Nanobody substitutions against an ABM domain-containing protein

The binder covers a mostly helical surface on an ABM domain-containing protein from Acidimicrobiales, along with an adjoining loop and nonpolar side chains from nearby strands.

Target sequence: MGFIQVLEIKTSNYGEFEALHEQWLAETTGTRTVVSERICRDRDQPDTYVVIVEFPSYEEAMKNNDLPATATIADGMAAIADQPPTFRNLDLIRTD

Starting nanobody sequence: QVQLQQSGGGLVQAGGSLRLSCAASGRDFWKYTVGWFRQAPGKEREFVGGIVAFNGRTTYADSVRGRFTISRDDAKATVYLQMNSLKPEDTAVYYCATRRATGDGSFDPSKFIWGQGTQVTVSS

Predicted starting complex, target first:
């Protein structure tokens, strides 16, 4: 059963956000378990970004979370966040 | 500037459980990564486990994996170390340590601000 994580982060530093993400992609090539990732800017809330990440399953998402590079990007995201982030952990129950 | 106050140590029988607490003063605790370390007499301080800022990812030394659990309560600015199935070799002074998020992701002891330490003694 597919699994989707939705992260909301508020940051005035999109440049560093992008750099952290690019580093994570480079360091996890061939090891990350992500099926797809969409990075969105909220149209109605300034400095607000939503990342929608799909994994093959919750178990695969947990493997991705255990990668050392994931700890690095999490630390970097905490450094640039203006407020505590939010996470939604979602079981994919239907795709049309 | 963050300061750390530890509590929860003591004497426990082998096979028993104990929970250590590490309370931080200061603001924005959610931006802080916390590590737990221990030092037995005559030995070097060793990493036990940690919990990363932002997403709460935990990591553990092999010697404690499956027996120890780290959690955090950002509203109380507190990190916990739940120790189960304790063994005499777990006897040590336990330290929590913290640093503000910087993008490093490491648990390098030289980068941390340290708590005062809490004695844990596991009797056989």

Numbering runs sequentially along each chain and follows no antibody scheme. The nanobody reaches the target through its loops CDR1, CDR2 and CDR3. Each candidate makes a substitution in the baseline, the best nanobody so far. All structures, and all verdicts on whether binding rises, falls or holds, are computed rather than measured.

1. Problem: What does T33->E in CDR1 do? Solution: It ranks far lower than the starting design, which remains the baseline. T33 only grazes target D75, and the candidate cannot be reliably placed on the target. Repulsion between the new carboxylate and D75 is a likely cause.

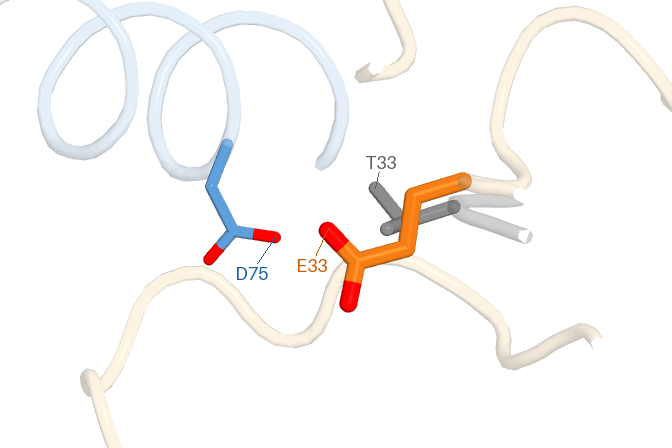
T33->E beside target D75, with the old side chain gray, the new one orange and target residues blue. In every panel, a dashed line is a polar contact in that particular model; some don't hold up in repeat predictions, and the text doesn't count them.

2. Problem: How does R57->W in CDR2 fare? Solution: It is predicted to boost binding and becomes the baseline. Like arginine, tryptophan hydrogen-bonds to the backbone of target N65 and D66 and rests against D66 and A71, but it also reaches P68. Elsewhere, binder T33 gains a hydrogen bond to target D75, and binder V52 settles against target A74 and D75. The benefit may come from these adjustments or from shedding arginine as much as from the ring itself.

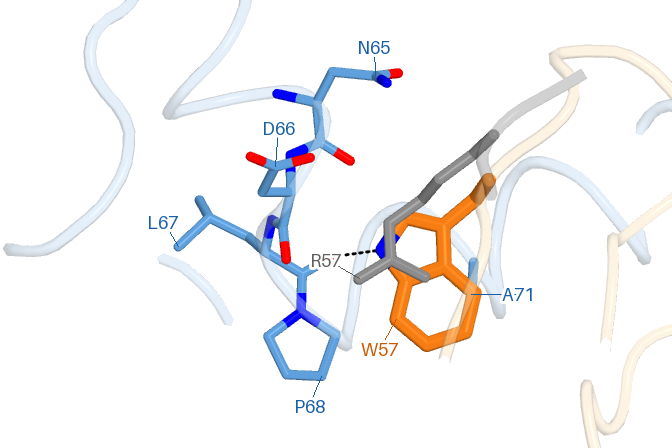
R57->W with target N65, D66, L67, P68 and A71.

3. Problem: What follows from W30->S in CDR1? Solution: The candidate scores far below the baseline. W30 lies along the target loop from A81 to P85, whereas serine yields no dependable binding arrangement. A small polar side chain probably cannot replace the ring's broad surface.

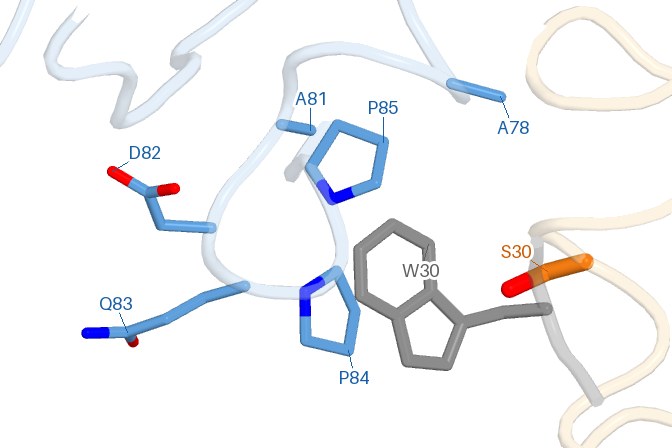
W30->S laid onto the earlier design's pose, with target A78 and A81 to P85.

4. Problem: What about W30->M at the same position? Solution: It is predicted to bind far worse. The tryptophan's fit against target A81 to P85 gives way to an uncertain complex. Methionine is nonpolar but flexible and lacks a flat face, which suggests that hydrophobicity alone is insufficient here.

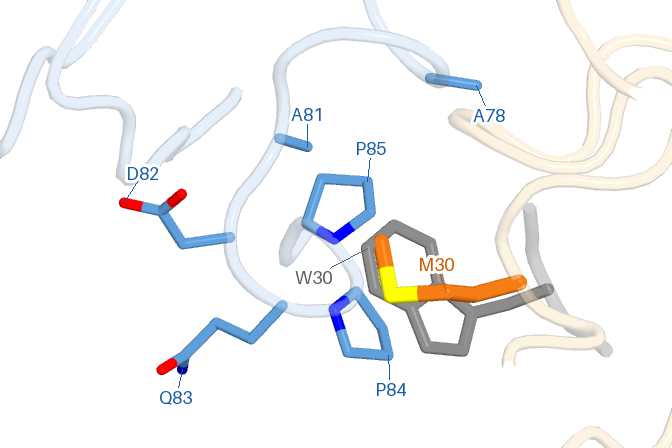
W30->M with target A78 and A81 to P85.

5. Problem: Where does D104->Y in CDR3 rank? Solution: It ranks lower, so D104 stays. Both residues hydrogen-bond to target D75 through their backbone, and tyrosine removes a negative charge close to that aspartate. This looks favorable, so the contacts do not explain the decline.

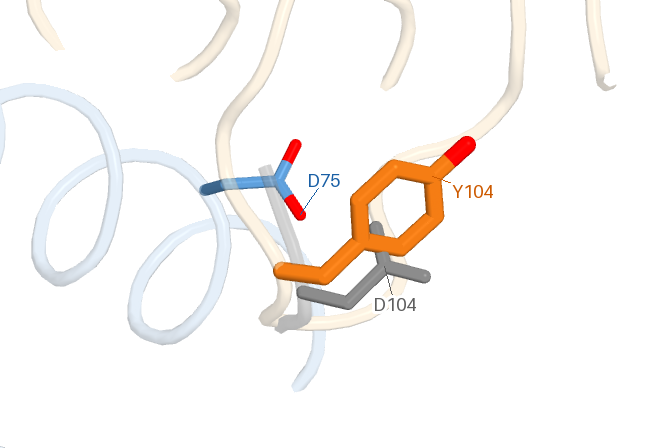
D104->Y beside target D75.

6. Problem: What is the effect of F54->Y in CDR2? Solution: The substitution is predicted to diminish binding. F54 nestles among target L7, I9, A74, M77, A78, P85 and F87. Tyrosine loses L7, A74 and F87 while picking up A81. Its polar hydroxyl is plausibly a poor match for this nonpolar pocket.

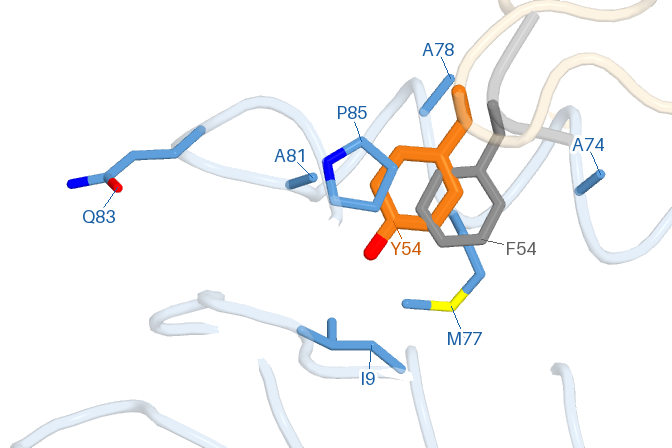
F54->Y among target I9, A74, M77, A78, A81, Q83 and P85.

7. Problem: How does A53->S in CDR2 compare with the baseline? Solution: It ranks about level and is not adopted. Alanine skims target A74 and A78, and serine adds only a faint touch on D75. Neither seems engaged enough for the hydroxyl to matter.

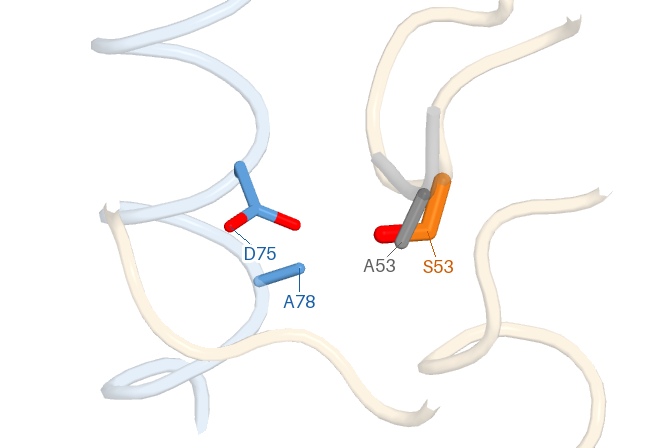
A53->S near target D75 and A78.

8. Problem: What happens with G103->Q in CDR3? Solution: It scores below the baseline. The glycine backbone hydrogen-bonds to target D75, while glutamine loses that bond and merely brushes target E16, L20 and G76. Binder D104 also loses its backbone bond to D75. Glycine probably permits a loop shape that a residue with a side chain disturbs.

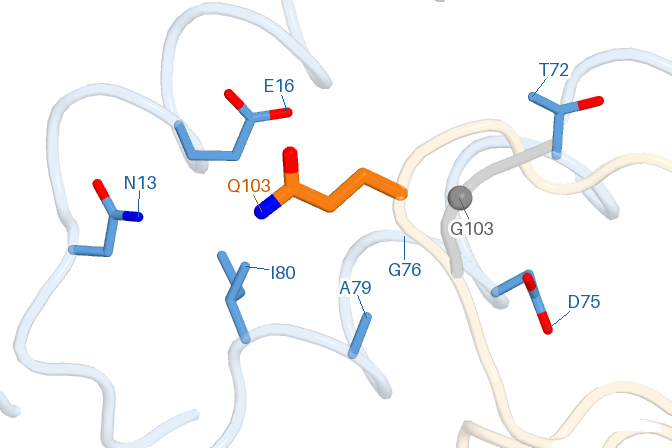
G103->Q with target N13, E16, T72, D75, G76, A79 and I80.

9. Problem: What does A53->P do in CDR2? Solution: Predicted binding is about unchanged, and alanine stays. Proline turns a glancing contact with target A78 into real packing. However, binder V52 leaves target A74 and D75, and binder N55 leaves A74, so gain and loss may cancel.

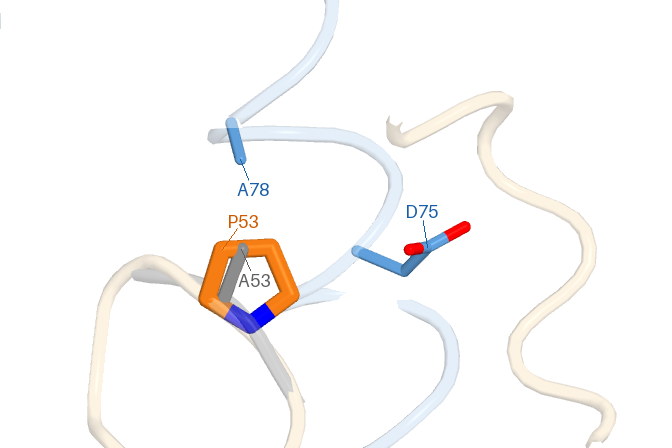
A53->P near target D75 and A78.

10. Problem: How does W30->H in CDR1 turn out? Solution: It ranks far lower. No trustworthy complex emerges once histidine replaces the tryptophan covering target A81 to P85. Histidine is aromatic, but its ring is presumably too small or too polar for this loop.

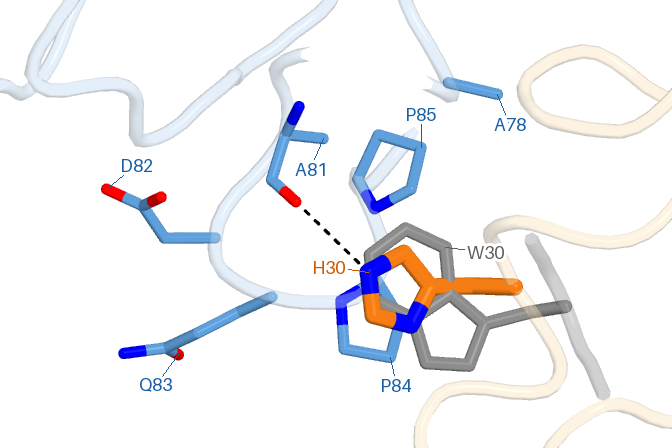
W30->H with target A78 and A81 to P85.

11. Problem: And what of W30->T? Solution: It is predicted to diminish binding sharply, and W30 remains. Tryptophan spans the target loop, but with threonine the nanobody's placement is unresolved. Together with serine, methionine and histidine, this points to a need for a large, flat side chain.

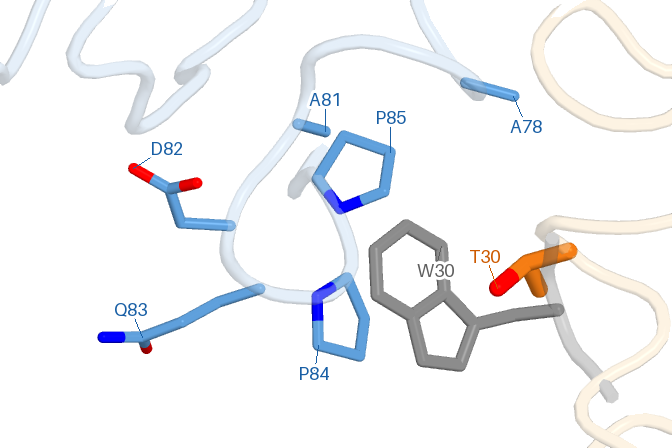
W30->T laid onto the earlier design's pose, with target A78 and A81 to P85.

12. Problem: Where does W57->S in CDR2 land? Solution: It scores about even with the baseline, which keeps W57. Serine hydrogen-bonds to both the backbone and side chain of target N65 but gives up D66, P68 and A71. Binder V52 also loses its packing against target A74 and D75. The ring thus appears dispensable, perhaps because the new polar contact compensates.

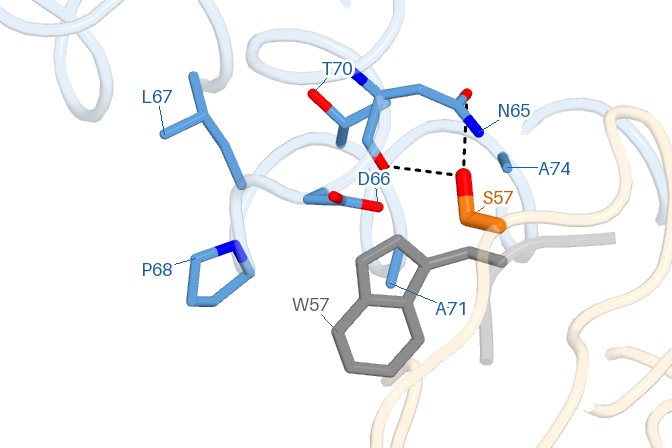
W57->S with target N65 to P68, T70, A71 and A74.

13. Problem: What comes of F54->W in CDR2? Solution: It is predicted to bind about as well, and F54 is retained. Tryptophan trades target L7 and F87 for A81 while keeping I9, A74, M77, A78 and P85. Tyrosine also loses L7 and F87, so its lower rank more likely reflects its hydroxyl or the missing A74 contact.

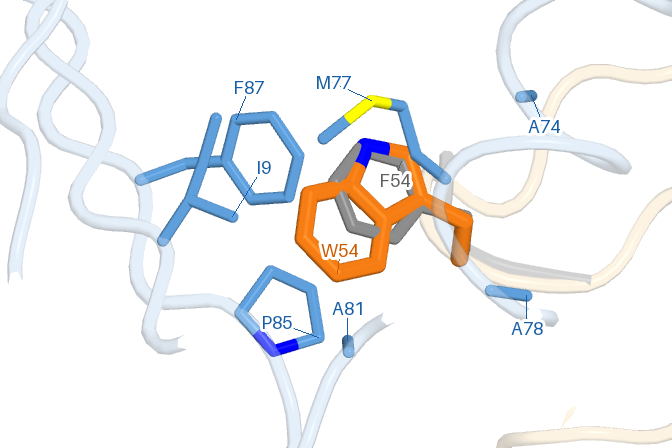
F54->W among target I9, A74, M77, A78, A81, P85 and F87.

14. Problem: How does V52->R in CDR2 perform? Solution: It ranks higher and joins W57 in the new baseline. Valine sits against target A74 and D75, whereas arginine lies along A71 and A74 and hydrogen-bonds to the backbone of N65. Binder W57 exchanges target A71 for M62 and gains a hydrogen bond to D66. Binder T33 loses its bond to target D75, and binder N55 its contact with target A74. Arginine's long stem and polar tip seem to outweigh these losses by combining packing with hydrogen bonding.

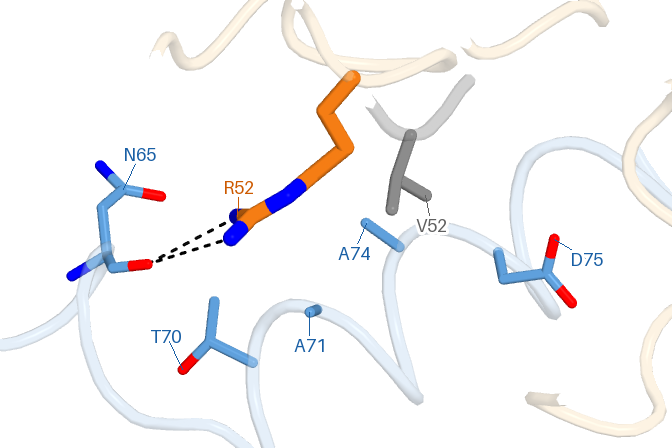
V52->R with target N65, T70, A71, A74 and D75.

15. Problem: What is the result of G56->N in CDR2? Solution: The ranking hardly moves, and glycine stays. Neither residue makes lasting contact with the target, which probably explains the indifference.

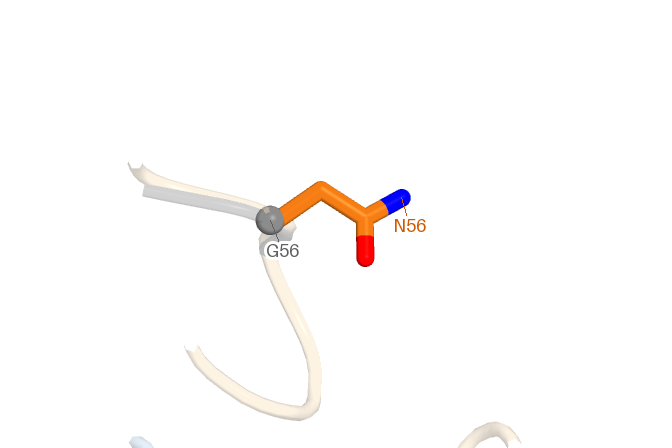
G56->N, with no target residue close enough to be drawn.

16. Problem: How does N55->D in CDR2 score? Solution: It scores above the baseline and is carried forward with R52 and W57. Aspartate keeps the contact with target F87 but drops asparagine's hydrogen bond to target N65, while binder R52 gains packing against target T70. The negative charge might help position R52, although the contacts do not establish this.

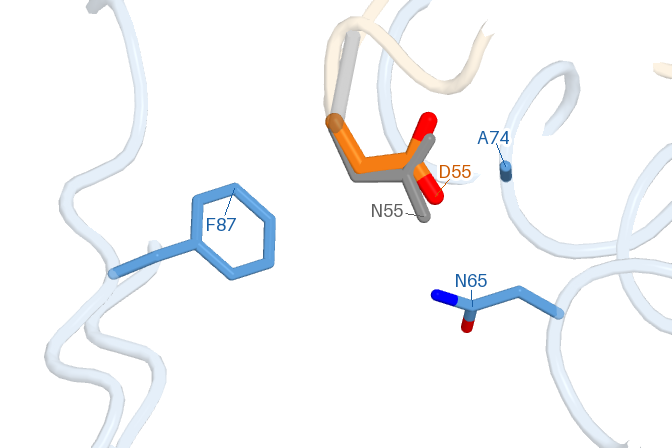
N55->D with target N65, A74 and F87.

17. Problem: What does T33->I in CDR1 bring? Solution: It ranks alongside the baseline and is set aside. Both side chains make only marginal contact with target D75. Tolerance of isoleucine suggests that glutamate's trouble is its charge, though the two are tested in different baselines.

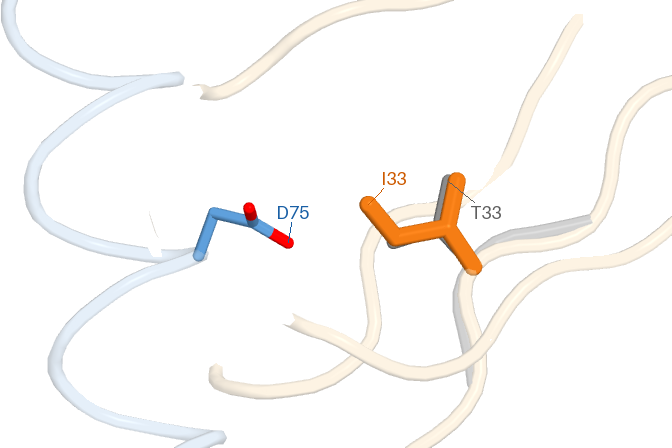
T33->I beside target D75.

18. Problem: How does F54->V in CDR2 fare? Solution: It is predicted to bind far worse, so the baseline stands. Valine still meets target A78, P85 and F87 but no longer reaches L7, I9, A74 or M77. Binder W30 also loses target D82, and binder K31 loses its bonds to the backbone of target A79 and A81. An underfilled pocket appears to unsettle CDR1 as well.

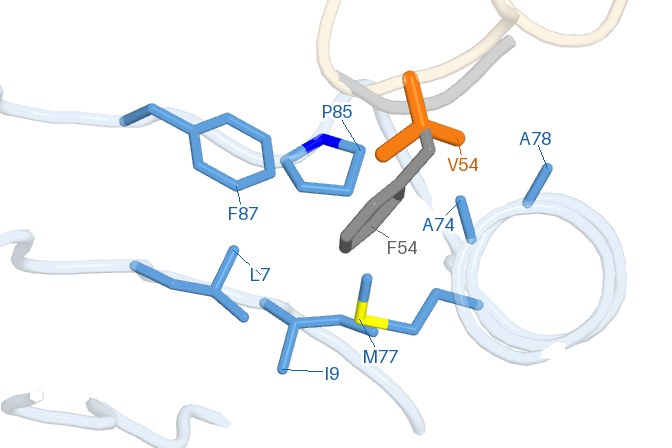
F54->V among target L7, I9, A74, M77, A78, P85 and F87.

The best design overall is candidate 16, carrying V52->R + N55->D + R57->W. It ranks far higher than the starting design, and its interface is predicted with confidence.

Final sequence: QVQLQQSGGGLVQAGGSLRLSCAASGRDFWKYTVGWFRQAPGKEREFVGGIRAFDGWTTYADSVRGRFTISRDDAKATVYLQMNSLKPEDTAVYYCATRRATGDGSFDPSKFIWGQGTQVTVSS

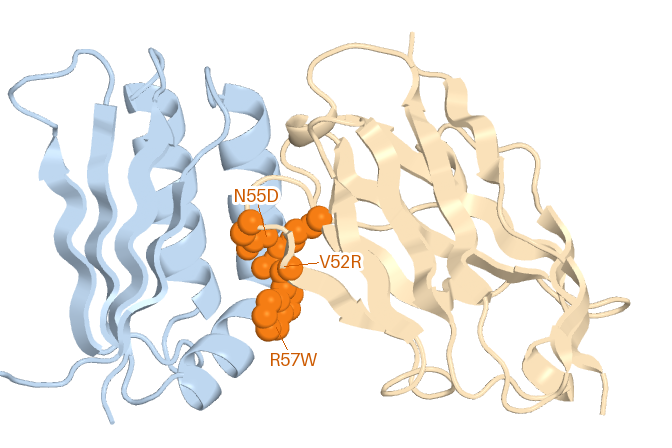
The final complex, with the target pale blue, the binder pale orange and the side chains of V52->R + N55->D + R57->W as orange spheres.

Against this target, the predictions favor large aromatic anchors at binder positions 30 and 54. Position 30 calls for tryptophan over the target's A81 to P85 loop, with binder K31 alongside, bonding to the backbone of target A78, A79 and A81. Position 54 calls for phenylalanine or tryptophan in the nonpolar pocket between helix and strands. Target D75 is the polar focus, forming a salt bridge with binder R99 and hydrogen bonds with the binder backbone from T102 to G105, where glycine is favored at 103.

The predicted gains all lie in CDR2: arginine at 52 to reach the backbone of target N65, aspartate at 55 in the presence of that arginine, and tryptophan at 57, where serine does about as well in an earlier baseline. Binder positions 53 and 56 tolerate the substitutions tried, and 33 accepts isoleucine. The predictions argue against a smaller residue at 30, valine or tyrosine at 54, glutamate at 33 beside target D75, and glutamine at 103 or tyrosine at 104 in the loop that holds that aspartate.